# An antibody Fv against a Rhizobium RelE/ParE toxin

The target is a type II toxin-antitoxin system RelE/ParE family toxin from Rhizobium.

Target sequence: MIALEFDKRFRKAVIALDDESRRRAQKALKLFMENPRHPSLNFEVVLSSANYFTILVDRSRRILLEAIDVKIYRVFDIGSHDYIYRKYG

Starting Fv, with heavy (HC) and light (LC) chains each numbered sequentially: VH: QVHLVQSGSELKKPGASVKVSCKASGYSIEKTVTKWVRQAPGQGLEWMGWIEAADRESAYAQGFTGRFVFSLDTSVDTAFLEISSLKTEDTGIYYCATRVVEPPGGFYNETPAEDVWGRGTLVTVSS VL: QSVLTQPPSASGTPGQSVNISCSGSSSIIRRNSIYWYQQLPGTAPKLLIYREDTKLSGVPDRFSGSKSDTSASLAISGLRSEDEADYYCATLDARLLRWLFGGGTKLTVL

Co-folded model of the target and the binder:
Amino acid sequence: MIALEFDKRFRKAVIALDDESRRRAQKALKLFMENPRHPSLNFEVVLSSANYFTILVDRSRRILLEAIDVKIYRVFDIGSHDYIYRKYG
Amino acid sequence: QVHLVQSGSELKKPGASVKVSCKASGYSIEKTVTKWVRQAPGQGLEWMGWIEAADRESAYAQGFTGRFVFSLDTSVDTAFLEISSLKTEDTGIYYCATRVVEPPGGFYNETPAEDVWGRGTLVTVSS
Amino acid sequence: QSVLTQPPSASGTPGQSVNISCSGSSSIIRRNSIYWYQQLPGTAPKLLIYREDTKLSGVPDRFSGSKSDTSASLAISGLRSEDEADYYCATLDARLLRWLFGGGTKLTVL
């Protein structure tokens, strides 16, 4: 089972989302903790960063994760595919 | 308060075996990964690998895939490292370590995971 | 052999500053977070710098970390005798789920 810690950046971003988007983000994170390989998550590495990964929240948003230890990830940011890959890719 | 208590120093002859213990306090080893690190005398830190109970997984770094065995006894929150067929080059300090995430009642815990190390167990292998 | 290379020693006088380097390939340093550990004589390693530049609780302000494409640096300003220790850079290889440690730097405060 995956453990998560949270970056202040993610907390600020998630508070700014509407209620539906926030619920989807929480659901994606809970699923990631239980089954990171679930197809709906599309868990993938960001090629330019060996420790950064993304999971899908919905059609338009991804959560950025950083691997910080064996089975521990930092939830770093959330945003559109283009935003995430432009800023961190 | 989270800490790891390791067993005391060991003096062994080549060919013997040793079993180092690492007892967790303040958390359950069922919920974390226990890591092992070796430090030979006067040398740097050497990654050995890890073990965890939840998914019954372990992994050993290259060079540690034979005589080194990690195990857990979750009933007493204790991790073990067993080294068989001891060689003089096995002499060193063996550390157990973990990272603990303590959520304060929600998803948005901004506190970094707590990095916890045992004090180390000196294993001396000498004829 | 370590994929993270540190000078074997460093020194300074009380009150001065020192930098301890940690170099490697761009594929390692640029693409991964770098952590710093302090090991005081006879003790276990203690994590100082979390993800190249974040100090943990209780770490003095005089310690700081930074990173470029092929190098990370631990800076210690206002050196004190209690800073005499071994310092290790480290990074997680998330693909192999293993920690990579630098060879360590012995800091002497003269």

Every structure and every conclusion about binding here is computed, not measured.

## CDR-L3 and the target's 67–70 stretch

If LC L92F and LC L97V are made, binding is predicted to improve. LC Leu92 lies against target Ala67, Ile68 and Asp69, and phenylalanine extends that reach to Val70. (Residues without a chain label are the target's.) LC Val97 also settles against Val70, which leucine only grazes. Better burial of this nonpolar side chain may outweigh a lost hydrogen bond between LC Asn32 and Asn51, though neither mutation is tested alone. This variant becomes the parent sequence.

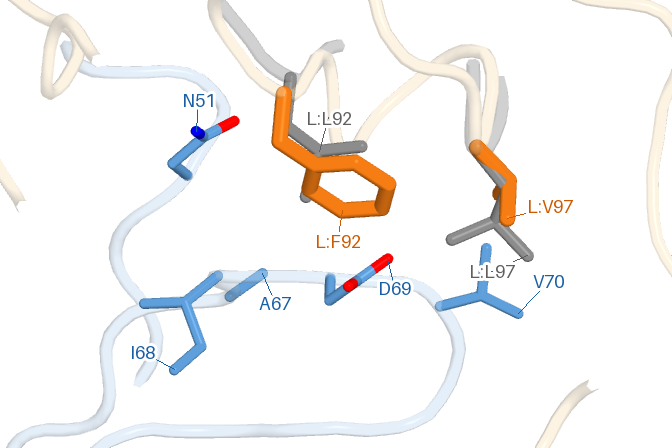
LC L92F and LC L97V near target Asn51 and Ala67 to Val70, with old side chains gray, new ones orange and target residues blue. Only one of the repeated predictions is pictured each time, with dashes for its possible hydrogen bonds; the description keeps to bonds found in a majority of the models.

## CDR-H3 and neighboring loops

With HC Y108F and LC S33K introduced, predicted affinity holds about steady. HC Phe108 keeps the tyrosine's contacts with Phe6, Arg11 and Val14 and adds Phe10, suggesting that this largely nonpolar patch has little need for the hydroxyl. In CDR-L1, lysine replaces serine's hydrogen bond to Glu66 with a salt bridge and also bonds to Tyr52. The parent sequence stays.

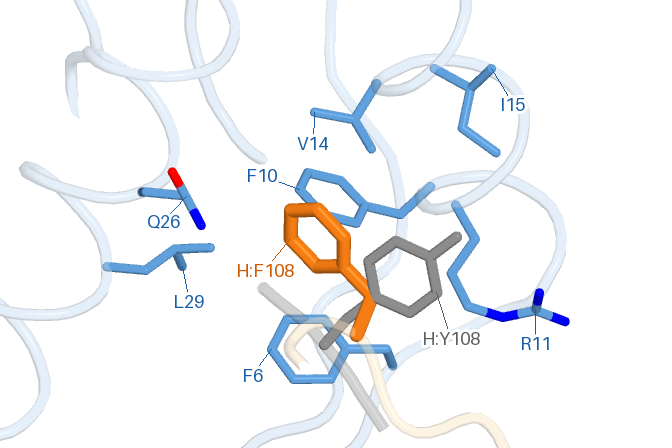
HC Y108F beside target Phe6, Phe10, Arg11 and Val14.

Versus the parent sequence, the variant with HC V100I and HC N109S is predicted to bind about equally well. HC position 100 makes no lasting target contact either way, and both side chains at 109 merely brush Phe6, so little is at stake. Neither mutation is kept.

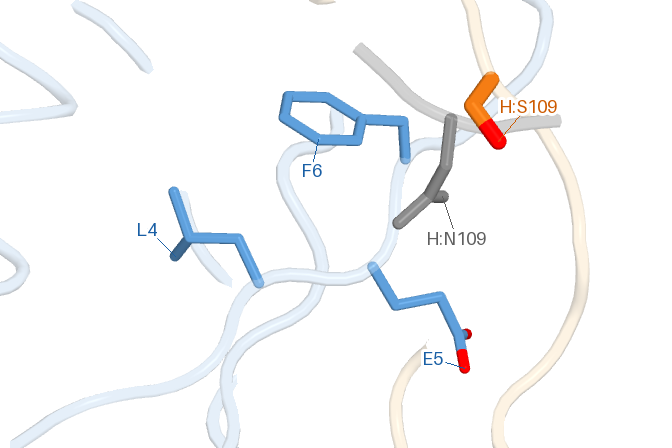
HC N109S near target Leu4, Glu5 and Phe6.

Following HC F107P, HC Y108F and LC S33K, the binder is expected to hold the target about as tightly as before. Proline gives up the contacts of HC Phe107, but HC Phe108 takes over several, including Phe10, Gln26 and Leu29. One ring may therefore be enough here. LC Lys33 again reaches Tyr52 and Glu66. The parent sequence is unchanged.

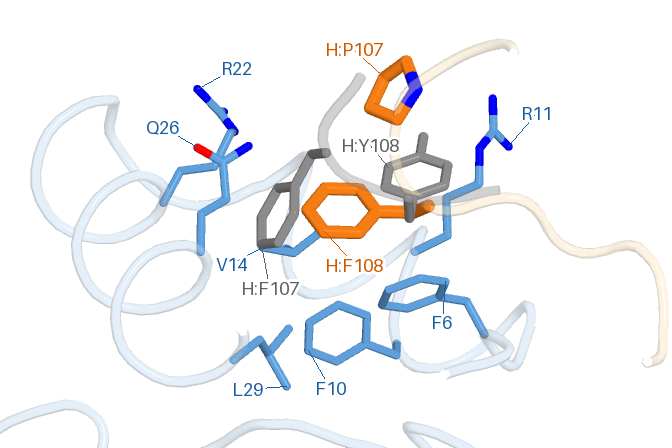
HC F107P and HC Y108F facing target Phe6, Phe10, Val14, Gln26 and Leu29.

If HC D55Y, HC Y108G and LC F92S are made, predicted binding is severely compromised. In CDR-H2, tyrosine rests on Met1 but forfeits the aspartate's salt bridge to Lys71 and its hydrogen bond to the Met1 backbone. HC Gly108 has no side chain to cover Phe6 and Val14. LC Ser92 keeps the backbone bond to Asn51 but loses the packing along Ala67 to Val70. Any of these losses could matter, and the variant is dropped.

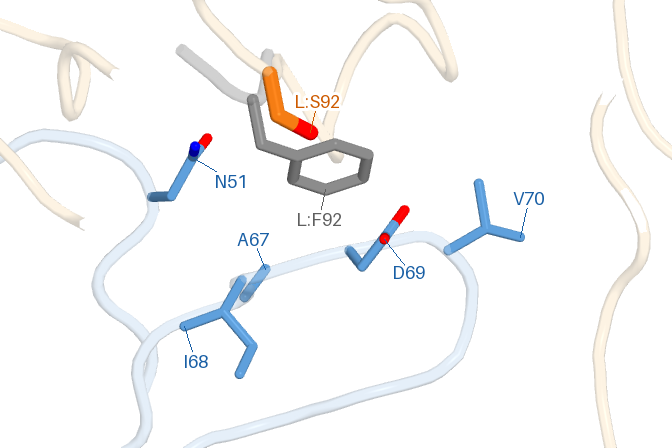
LC F92S beside target Asn51 and Ala67 to Val70.

## The rim around Glu5 and Ser49

With HC A113N and LC R31L introduced, computed affinity stays about level. HC Asn113 bonds to Glu5, as the alanine does through its backbone. LC Leu31 cannot reproduce arginine's hydrogen bonds to Ser48 and Ser49, which suggests that those bonds contribute little. The parent sequence stands.

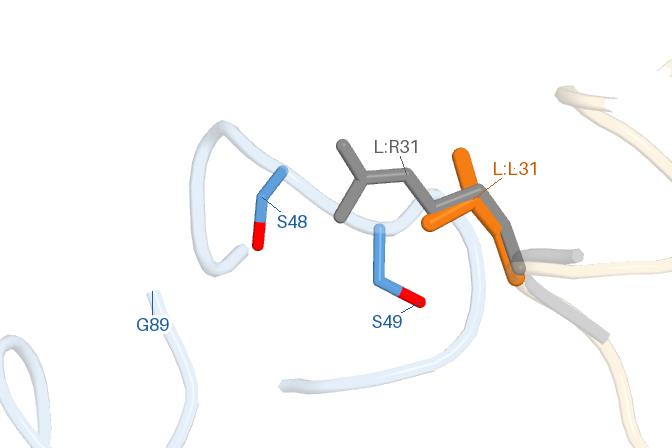
LC R31L near target Ser48 and Ser49.

Compared with the parent sequence, HC P112L with LC Y50F binds about equally well in the predictions. HC position 112 remains at the fringe. Removing the hydroxyl from the framework residue LC Tyr50 ends its contact with Glu5, while new hydrogen bonds from HC Asn109 to Arg11 and HC Thr111 to Phe6 may compensate. Neither mutation is carried forward.

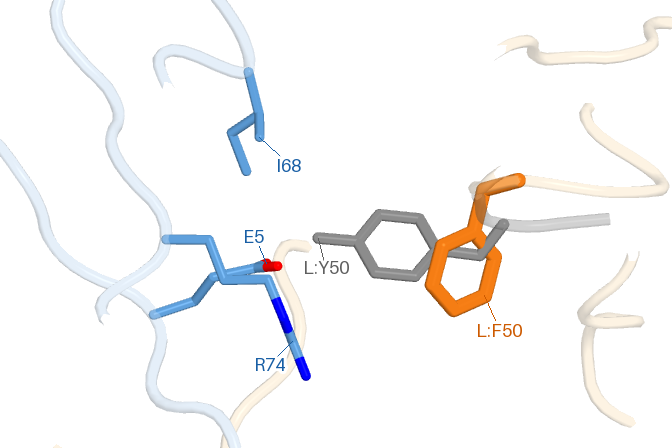
LC Y50F near target Glu5, Ile68 and Arg74.

## CDR-L1 and the region around Asp69

Following LC N32I, LC S33K and LC V97E, the binder is predicted to bind more tightly. LC Ile32 only skims Ser49, much like the asparagine. LC Lys33 exchanges serine's bond to Glu66 for one to Tyr52, this time without a salt bridge, and LC Arg31 now leans on Leu47. LC Glu97 gives up the packing on Val70, so a nonpolar residue is apparently unnecessary there. These contacts do not explain the gain, and earlier variants containing LC S33K show none. All three mutations enter the parent sequence.

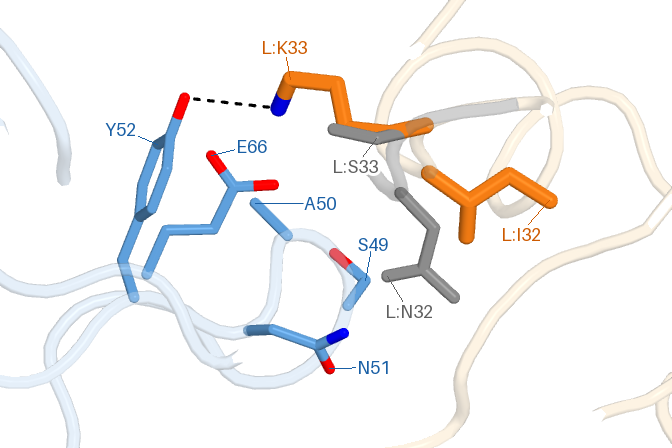
LC N32I and LC S33K near target Ser49, Asn51, Tyr52 and Glu66.

If HC K35N, HC D55E and LC I32L are made, binding is expected to weaken. In CDR-H1, the short, neutral asparagine loses lysine's salt bridge to Asp69, and HC Arg99 loosens its hold on Ile68 and Asp69. HC Glu55 still pairs with Lys71 but misses the Met1 backbone, while LC Leu32 gains contact with Ala50. Leaving Asp69 with less positive charge nearby is a plausible cause, though it is not isolated. The variant is set aside.

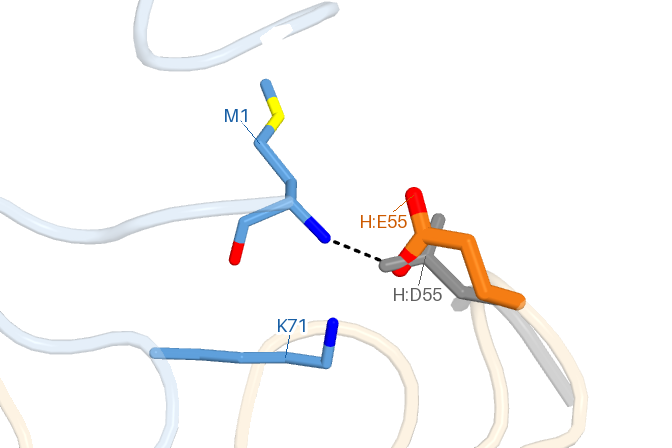
HC D55E beside target Met1 and Lys71.

## CDR-H3 along the helices and the Glu5 strand

With HC F107P, HC Y108F and HC A113S introduced, predicted affinity barely moves. HC Phe108 again fills in for the missing ring, covering Phe10, Val14, Ala25, Gln26 and Leu29. HC Ser113 bonds to Glu5, and HC Thr111 gains bonds to the target backbone, while HC Glu110 loses its salt bridge to Arg11. The changes seem to balance, and the parent sequence stays.

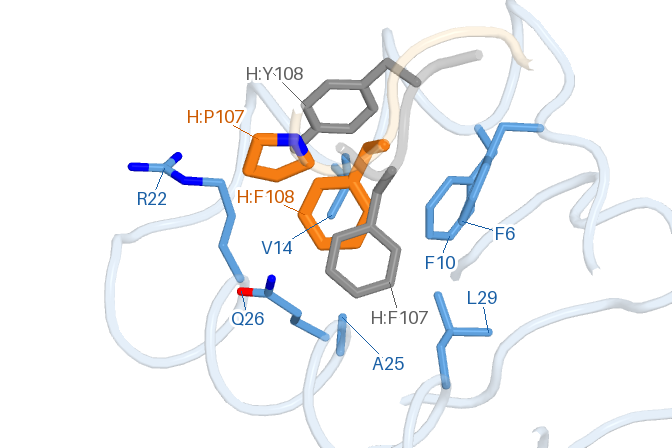
HC F107P and HC Y108F against target Phe10, Val14, Ala25, Gln26 and Leu29.

Versus the parent sequence, HC F107P and HC Y108F alone are also predicted to bind about equally well. Here HC Phe108 sits on Phe6, Phe10, Arg11 and Val14 without taking over Gln26 and Leu29, so those two contacts appear dispensable. The pair is not kept.

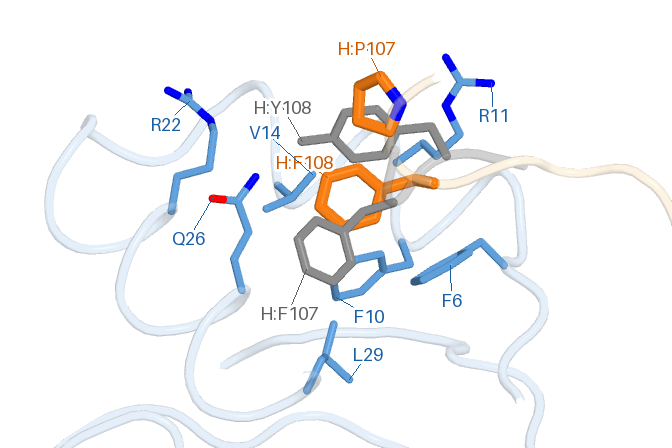
HC F107P and HC Y108F near target Phe6, Phe10, Arg11 and Val14.

Following HC Y108F and HC A113S, modelled binding is about as tight as before. The phenylalanine adds Phe6 and Phe10 to the tyrosine's contacts, and serine maintains a bond to Glu5, but HC Arg99 loses its bond to the Ile68 backbone. The parent sequence is retained.

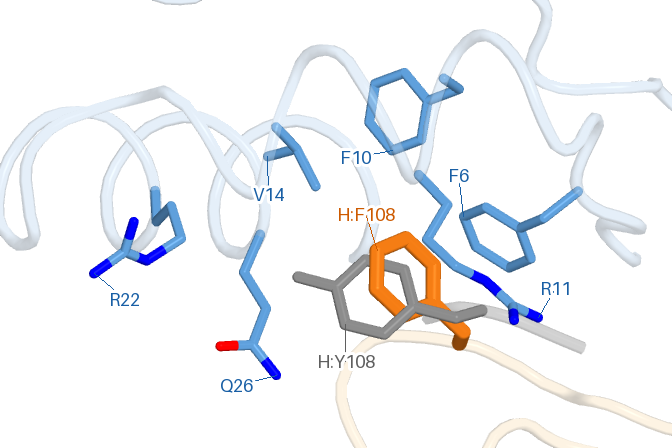
HC Y108F beside target Phe6, Phe10, Arg11 and Val14.

If HC P103Q and HC Y108F are made, binding is probably almost untouched. HC Gln103 just reaches Met33, where proline has no lasting contact. HC Phe108 spreads over Phe6, Phe10, Val14, Arg22 and Gln26, yet broader contact again brings no predicted advantage. Neither mutation is adopted.

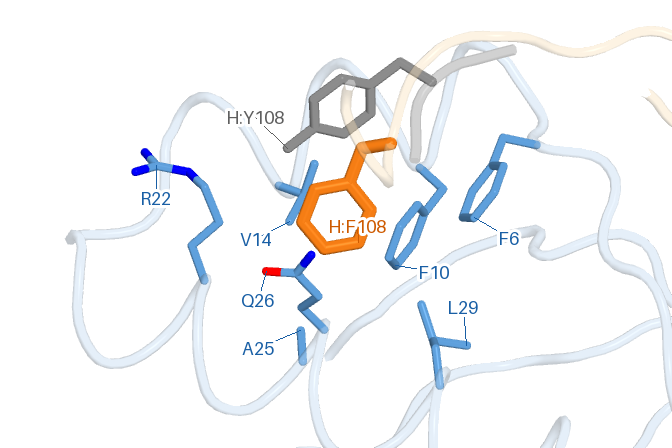
HC Y108F among target Phe6, Phe10, Val14, Arg22 and Gln26.

With HC A113S and HC E114I introduced, computed affinity holds roughly steady. Serine adds a side-chain bond to Glu5 alongside the backbone one, while the bond from HC Arg99 to Ile68 lapses. HC position 114 stays clear of the target, which may be why removing its charge is tolerated. The parent sequence remains.

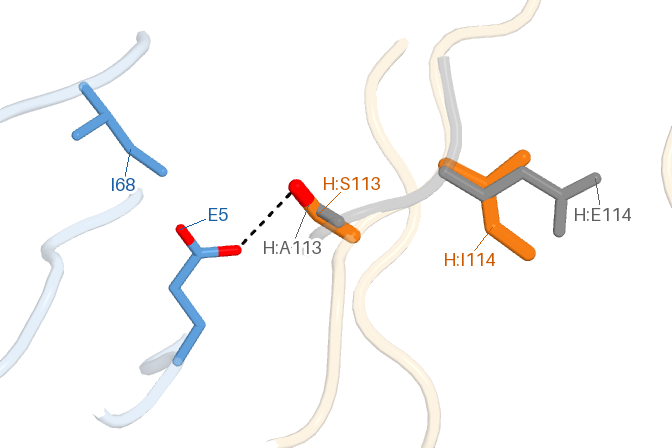
HC A113S and HC E114I with target Glu5 and Ile68.

Against the parent sequence, the variant with HC N109R, HC A113L and LC Y50N is predicted to bind about equally well. HC Arg109 loses the backbone pairing with Phe6, and both HC Leu113 and LC Asn50 give up hydrogen bonds to Glu5. This strand's polar contacts therefore seem to matter little. The variant is not kept.

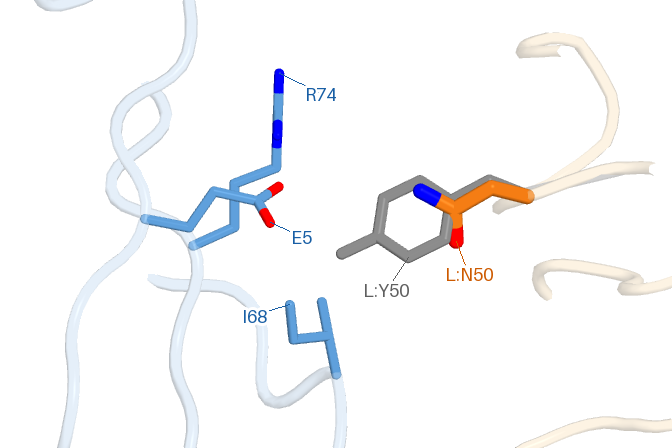
LC Y50N near target Glu5, Ile68 and Arg74.

## What the target asks of a binder

The best design by prediction carries LC N32I, S33K, L92F and V97E, with the HC unchanged.

Its sequence: VH: QVHLVQSGSELKKPGASVKVSCKASGYSIEKTVTKWVRQAPGQGLEWMGWIEAADRESAYAQGFTGRFVFSLDTSVDTAFLEISSLKTEDTGIYYCATRVVEPPGGFYNETPAEDVWGRGTLVTVSS VL: QSVLTQPPSASGTPGQSVNISCSGSSSIIRRIKIYWYQQLPGTAPKLLIYREDTKLSGVPDRFSGSKSDTSASLAISGLRSEDEADYYCATFDARLERWLFGGGTKLTVL

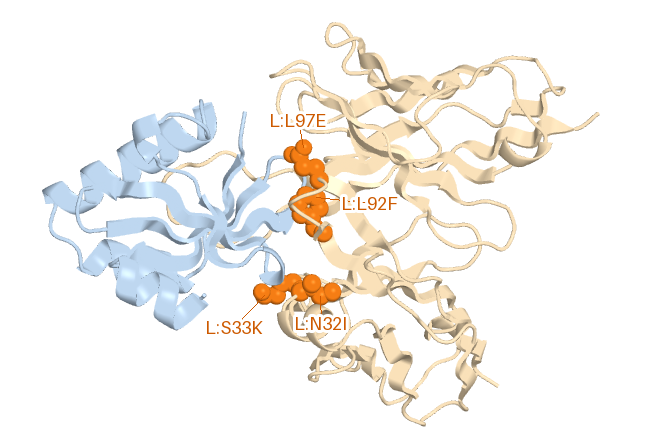
The whole final complex, with the target pale blue, the binder pale orange and side chains that differ from the start as orange spheres.

The predictions favor a close fit around target Ala67 to Ile72. That means a large hydrophobic side chain at LC 92, positive HC Lys35 and HC Arg99 facing Asp69, and acidic HC Asp55 and HC Glu57 facing Lys71. HC Val33, HC Trp50 and LC Trp99 pack on the same stretch, though they are never mutated.

The helical patch around Arg11 and Val14 accepts tyrosine or phenylalanine at HC 108, and with phenylalanine there, the ring at HC 107 is optional. In the LC, the predictions favor Ile32, Lys33 and Glu97 as a set, for reasons that remain unclear. Adding or removing hydrogen bonds near Glu5 and Ser49 makes little predicted difference.

The changes to avoid are removing charge opposite Asp69 or Lys71 and cutting LC 92 or HC 108 down to a small residue. Each appears only alongside other mutations in variants predicted to bind worse, so its individual cost is unknown.